# Shaping a minibinder against a bacterial archease

The target is an archease domain-containing protein from bacteria, and the binder is a 68-residue miniprotein.

Target sequence: MRENCAQDNPAGGGEAGAPGRWEHFEHRADIGVRGLAASMTGAFEQAAMAMTAVITDPALVEARGRIDLHCQAPDDEILLADWLNALIFEMATRRMLFSRFEVHIDNHILDAAAWGEPVNETRHQPAVEVKGATFTELKVGQDSGGMWFAQCVVDV

Starting binder: MSEEQKEAVALLQQLIDNKQEQIDGVKEKAAKEDPVKLGANLEAYGEHLGRLAYEKSEFEKLKAEVEQ

The starting design lays two helices against the target. The first runs past the target's Glu129, Lys131, Asn85 and Phe135, and ends with a salt bridge from binder Lys29 to target Asp75. The second covers the target's Gln72 to Pro74, then follows a target helix from Ile78 through Asp82 to Phe89 and Ala92.

The structures here are computed rather than measured, so every effect on binding is a prediction. Each design alters the current lead, initially the starting binder. Changed residues always belong to the binder.

## 1. Leu15 to Gln and Asn18 to His

Both original residues rest against the target's Lys131, and Asn18 also hydrogen bonds to its backbone. The pair of changes is predicted to bind worse. Gln15 only grazes the target, while His18 touches Lys131 and Gly132 without making the hydrogen bond. Either loss could be responsible.

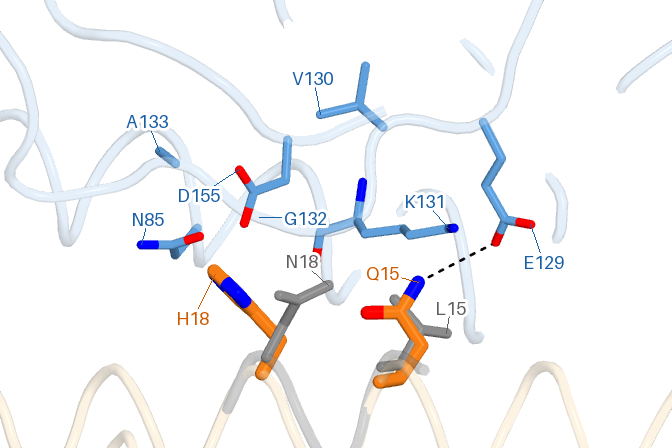
Leu15 to Gln and Asn18 to His near target Glu129, Lys131 and Gly132, with old side chains gray, new ones orange and target residues blue. Only one of the repeated predictions is pictured each time, with dashes for its possible hydrogen bonds; the discussion ignores those that don't recur across predictions.

## 2. Val26 to Thr

Val26 leans on Phe135 in a target loop. With threonine, predicted affinity stays about the same, and the start remains the lead. Thr26 makes only faint contact with the ring, which suggests that a small polar group of valine's shape costs little here.

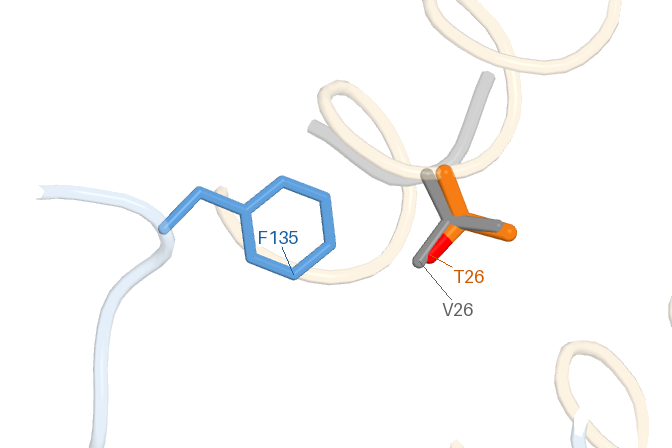
Val26 to Thr beside target Phe135.

## 3. Asn18 to Asp and Lys29 to Gln

Asn18 bonds to the target backbone at Lys131, while Lys29 pairs with target Asp75 and touches Ile78. The modelled interaction gets much weaker, and the binder can no longer be placed reliably. Aspartate lacks asparagine's hydrogen bond donor and glutamine cannot form a salt bridge, so both changes are suspects.

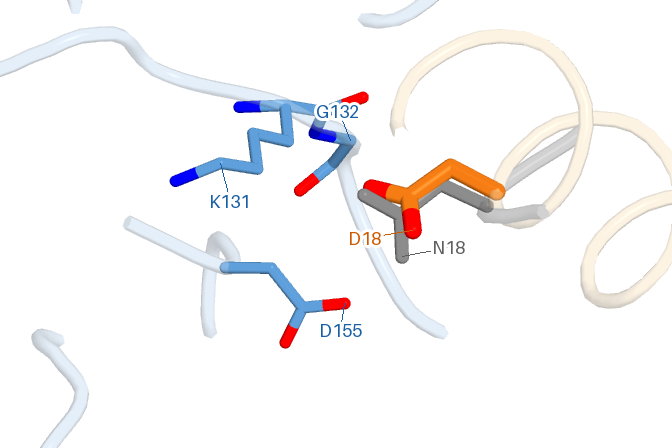
Asn18 to Asp near target Lys131, Gly132 and Asp155.

## 4. Leu15 to His

Leu15 lies against the target's Lys131. This design is predicted to bind far better and becomes the current lead. His15 keeps that contact, reaches target Ala92 and hydrogen bonds to Glu129, although binder Val26 loses touch with Phe135. A ring offering both a flat face and polar nitrogens probably suits this partly charged patch. Glutamine, also polar, sat only loosely here in design 1.

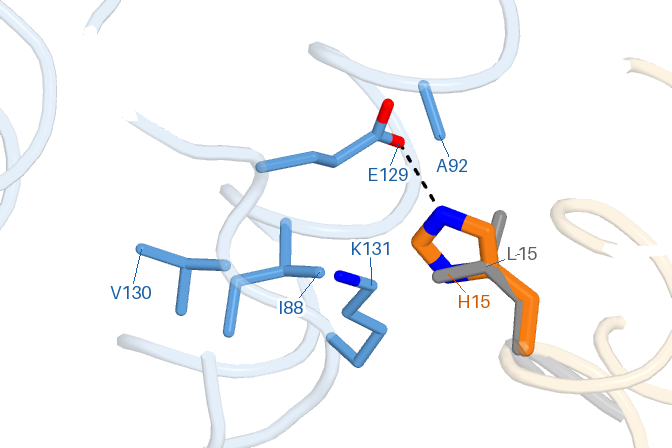
Leu15 to His among target Ala92, Glu129 and Lys131.

## 5. Gly25 to Asp and Leu62 to Val

Gly25 just brushes the target's Phe135, as Leu62 does Thr93. Predicted affinity is essentially unchanged, so neither change is kept. Asp25 gains contact with Phe135, while Val62 and binder Phe59 both lose Thr93. These edge contacts may matter little, or their effects may cancel.

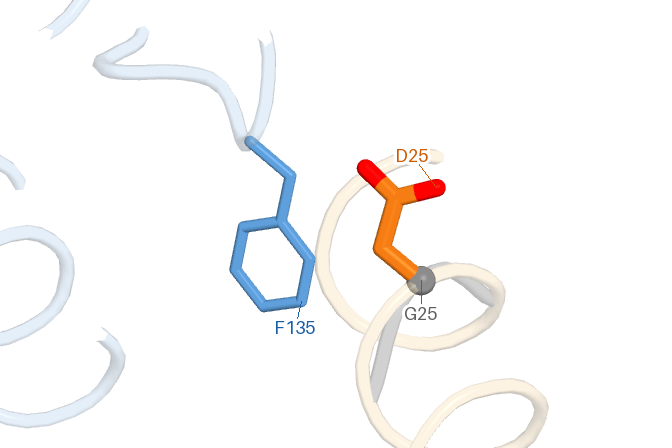
Gly25 to Asp beside target Phe135.

## 6. Lys19 to Gln and Glu55 to Leu

Lys19 skims the target's Asn85, and Glu55 lies against Phe89. Predicted affinity decreases sharply, with no dependable model of the complex. Leucine might seem a natural partner for an aromatic ring, but without a reliable structure neither change can be singled out.

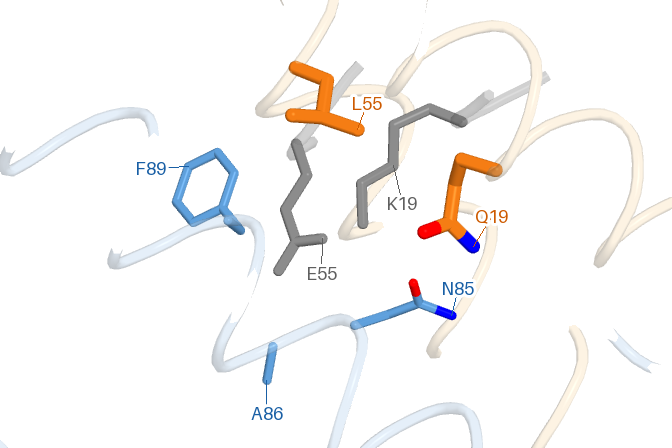
Lys19 to Gln and Glu55 to Leu, laid onto the earlier design's pose, near target Asn85, Ala86 and Phe89.

## 7. Gln22 to Arg

Gln22 hydrogen bonds to the target's Asn85. With arginine, the modelled interaction gets stronger, giving a new lead. Arg22 forms a salt bridge with target Asp82 and touches Asn85 and Phe135, so length and positive charge are the likely advantages.

The binder also resettles. Its Asn18 now bonds to target Asn85 and its Val26 meets Ile78, while its His15 gives up Ala92 and the Glu129 bond for contact with Phe89.

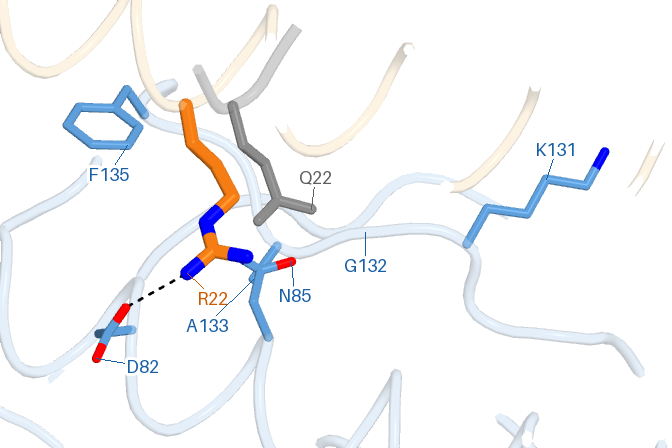
Gln22 to Arg near target Asp82, Asn85 and Phe135.

## 8. Arg51 to Tyr

Arg51 makes a salt bridge to the target's Asp82 from the second helix. The tyrosine version is predicted to bind far worse. The binder moves, and Tyr51 ends up by target Gly132, hydrogen bonding to Asp155. Binder His48 also loses contact with Asp82. The new bond apparently cannot make up for a loosened hold on this acidic site.

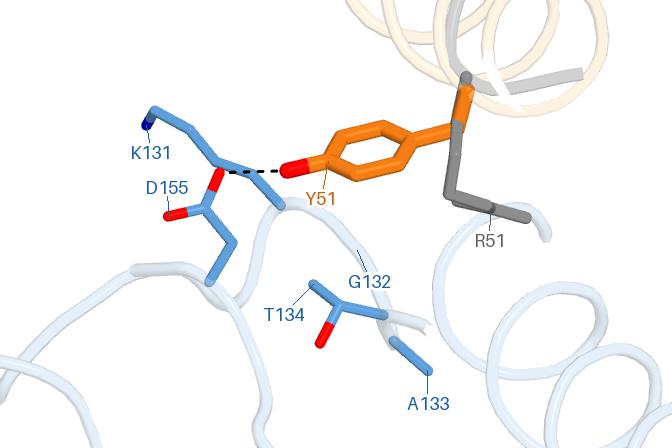
Arg51 to Tyr, with the old binder laid onto the new pose, near target Gly132 and Asp155.

## 9. His48 to Ala

His48 bonds to the target backbone at Gln72 and nestles among Ala73, Pro74, Ile78 and Asp82. Predicted affinity decreases steeply, and no trustworthy binding arrangement emerges. Alanine removes both the ring and the side chain's ability to hydrogen bond, and this design alone cannot say which matters more.

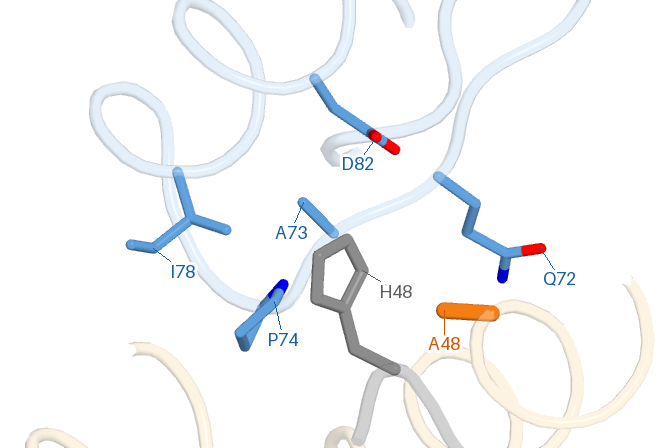
His48 to Ala among target Gln72, Ala73, Pro74, Ile78 and Asp82.

## 10. Gln14 to Glu

Gln14 rests on the target's Lys131. The modelled interaction is about as strong as before, and the lead stands. Despite their opposite charges, Glu14 hardly meets the lysine, perhaps because solvent competes well at the rim of the interface.

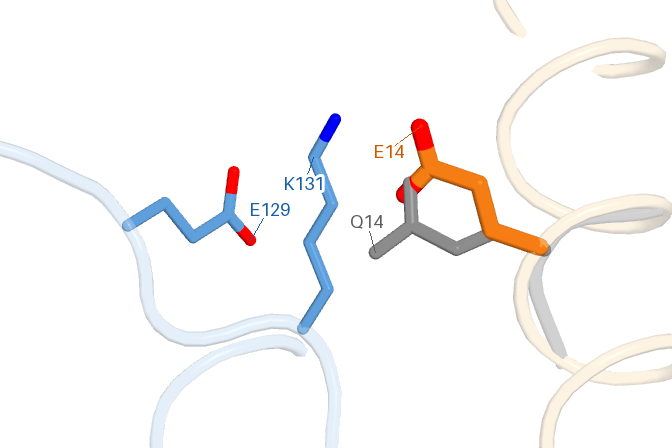
Gln14 to Glu near target Glu129 and Lys131.

## 11. Gly25 to Tyr and Val26 to Met

Gly25 lightly touches the target's Phe135, and Val26 contacts both Ile78 and Phe135. Together the changes are predicted to bind much worse. Tyr25 meets Phe135 and Met26 reaches Pro74 and Ile78, but the binder is displaced, breaking its Arg22 salt bridge to Asp82 and its Asn18 bond to Asn85. The combined bulk may be more than this spot can hold.

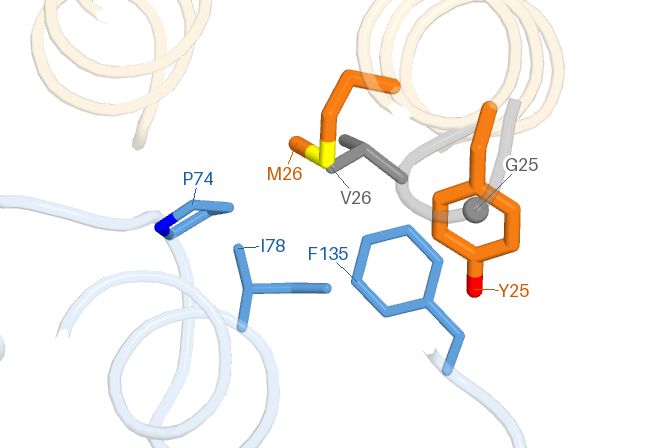
Gly25 to Tyr and Val26 to Met near target Pro74, Ile78 and Phe135.

## 12. Lys29 to Arg

In the current lead, Lys29 pairs with the target's Asp75 and Glu77 and lies along Ile78 and Phe135. Predicted affinity decreases with arginine. Arg29 keeps all the same partners, so the contacts do not explain the drop.

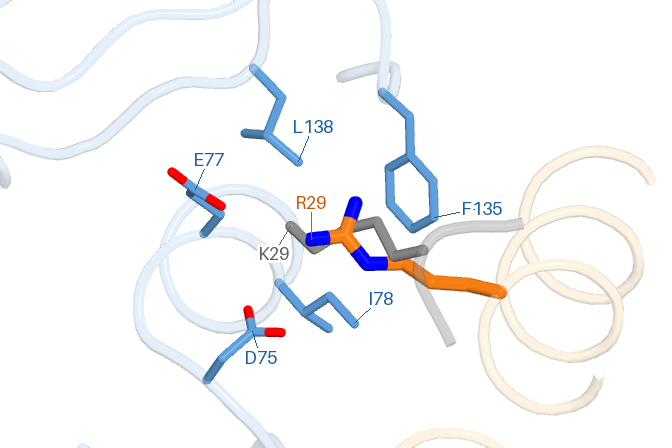
Lys29 to Arg near target Asp75, Glu77, Ile78 and Phe135.

## 13. Arg22 to Asn and Asn41 to Asp

Arg22 pairs with target Asp82 and touches Asn85 and Phe135, while Asn41 bonds to the backbone of Pro74. The modelled interaction gets weaker. In a repositioned binder, Asn22 bonds to Asn85 and the Ala133 backbone, and Asp41 touches Pro74 without bonding. Losing arginine's reach and charge would fit design 7, but the missing bond at position 41 could also contribute.

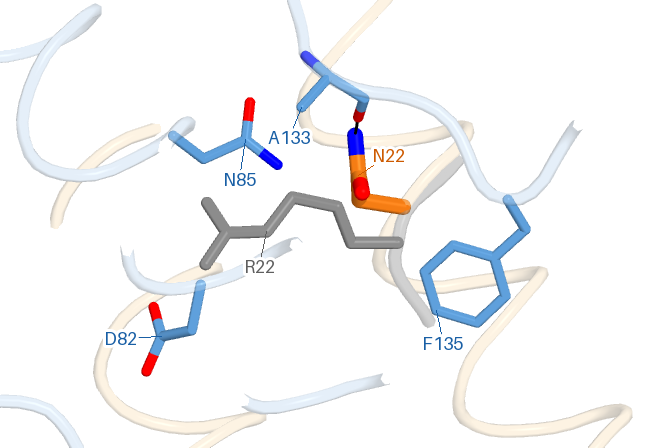
Arg22 to Asn near target Asp82, Asn85, Ala133 and Phe135.

## 14. Tyr45 to Asn

Tyr45 covers the target's Pro74 and Ile78. This design is predicted to bind far worse. Asn45 finds no lasting partner, and as the binder slides, its Arg22 loses the salt bridge to Asp82. The broad aromatic ring probably steadies the second helix against the proline.

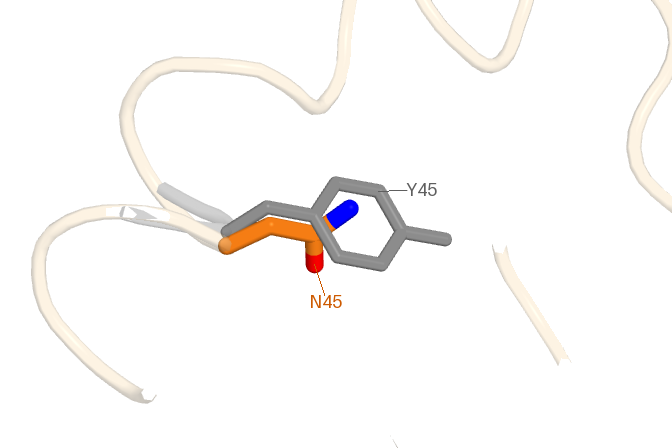
Tyr45 to Asn, with the old binder laid onto the new pose and no target residue near enough to draw.

## 15. Lys19 to Arg and His48 to Ser

Lys19 has no consistent target partner here, whereas His48 sits between the target's Gln72 to Pro74 stretch, Ile78 and Asp82. Predicted affinity increases, and both changes pass into the new lead.

Arg19 hydrogen bonds to the target backbone at Asn85 and Lys131. Ser48 bonds to Asp82, and its own backbone bonds to that of Gln72. The binder adjusts, restoring its His15 bond to Glu129 but giving up its Arg22 salt bridge. Set beside alanine in design 9, serine hints that position 48 needs hydrogen bonding more than bulk, though Arg19 could account for the gain.

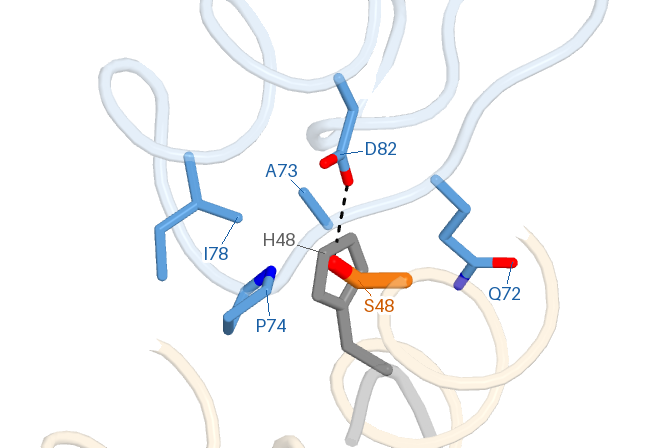
His48 to Ser near target Gln72, Ala73 and Asp82.

## 16. Tyr45 to Ile and Glu47 to Tyr

Tyr45 sits on the target's Pro74, and Glu47 lies against Gln72. The modelled interaction gets far weaker. Tyr47 touches His70 and Gln72, but Ile45 fails to hold the target. The binder repositions, bringing its Leu12 onto Phe89, Ala92 and Thr93 and breaking its His15 bond to Glu129. As in design 14, the missing ring at position 45 is a plausible cause, although Tyr47 may share the blame.

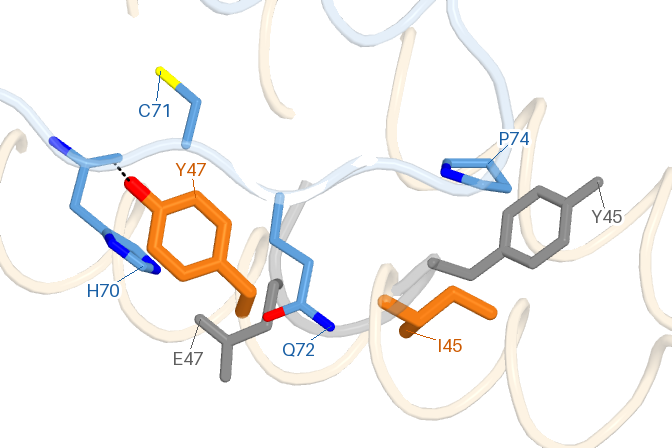
Tyr45 to Ile and Glu47 to Tyr near target His70, Gln72 and Pro74.

## 17. Glu43 to Arg and Glu47 to Asp

Glu43 grazes the target's Gln72, which Glu47 contacts more fully. The result is predicted to bind much worse, and its placement is too uncertain to interpret. Shortening residue 47 or reversing the charge at 43 might disturb the fit along this target strand.

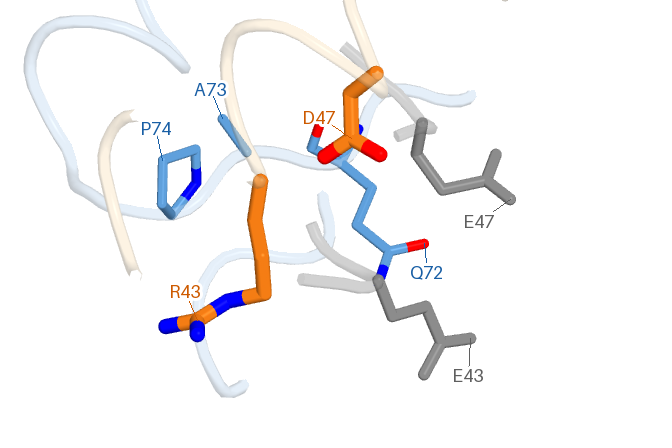
Glu43 to Arg and Glu47 to Asp near target Gln72, Ala73 and Pro74.

## 18. Leu11 to Tyr

Leu11 lies across the target's Glu129 and Lys131. Predicted affinity holds roughly steady, so leucine stays. Tyr11 covers the same residues, though binder His15 loses its bond to Glu129. This end of the interface seems to have room for a larger side chain without rewarding it.

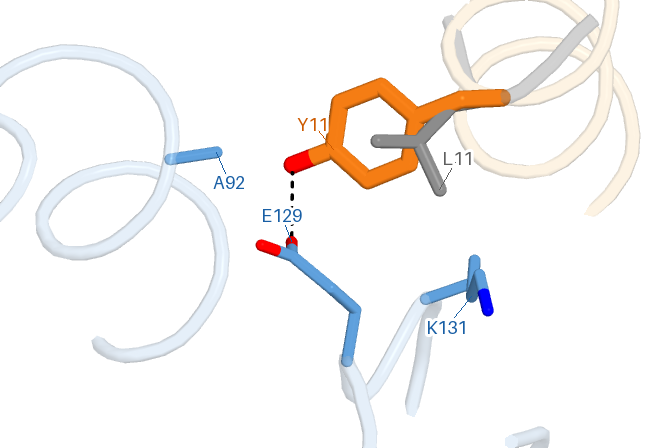
Leu11 to Tyr beside target Glu129 and Lys131.

## 19. Val26 to Phe

Val26 touches the target's Ile78. With phenylalanine, the modelled interaction gets much weaker, and no convincing complex forms. Since threonine was tolerated and the design carrying methionine fared poorly, limited space is the likeliest explanation.

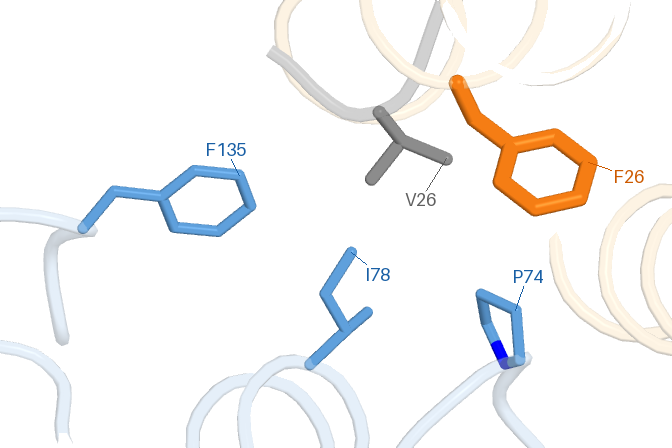
Val26 to Phe near target Pro74, Ile78 and Phe135.

## What this target wants from a binder

The best design overall is design 15, which carries Leu15 to His, Lys19 to Arg, Gln22 to Arg and His48 to Ser. It is predicted to bind far better than the start, with a confidently modelled interface.

Final binder: MSEEQKEAVALLQQHIDNRQERIDGVKEKAAKEDPVKLGANLEAYGESLGRLAYEKSEFEKLKAEVEQ

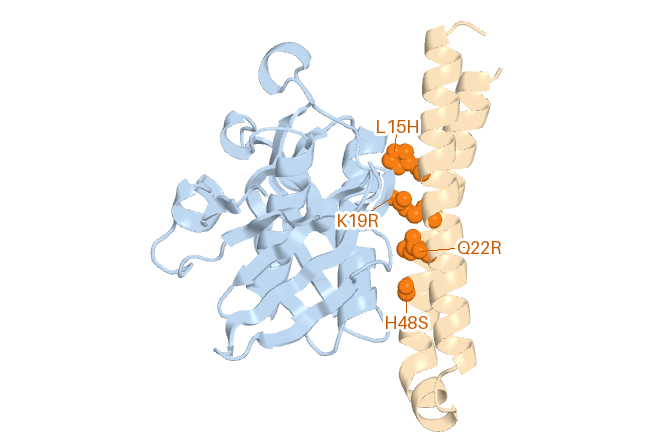
The whole final complex, with the target pale blue, the binder pale orange and side chains that differ from the start as orange spheres.

On the binder's first helix, the predictions favor polar side chains that can donate hydrogen bonds. His15, Asn18, Arg19 and Arg22 together engage the target's Asn85, Glu129 and the backbone from Lys131 to Ala133. His15 and Arg22 have the clearest support, since each raised predicted affinity alone, although their partners vary between models. Further along, the predictions favor a compact residue at 26 beside target Ile78, and lysine over arginine at 29 opposite Asp75.

On the second helix, they favor tyrosine at 45 over the target's Pro74 and a hydrogen bonding residue at 48 near Asp82, with serine tested only alongside Arg19. Arg51 is worth keeping, and in the final model it bonds to the target backbone at His70. Binder residues 54, 55, 58 and 59 gather around target Phe89.

The models argue against bulk at binder position 26, alanine at 48, tyrosine at 51 and removing the ring at 45. Paired changes also counsel caution at 18, 47 and 55, while those tried at 11, 14 and 62 made little difference. Above all, avoid judging a change by its new contacts alone, because several designs gain a local partner, move the whole binder and are predicted to bind worse.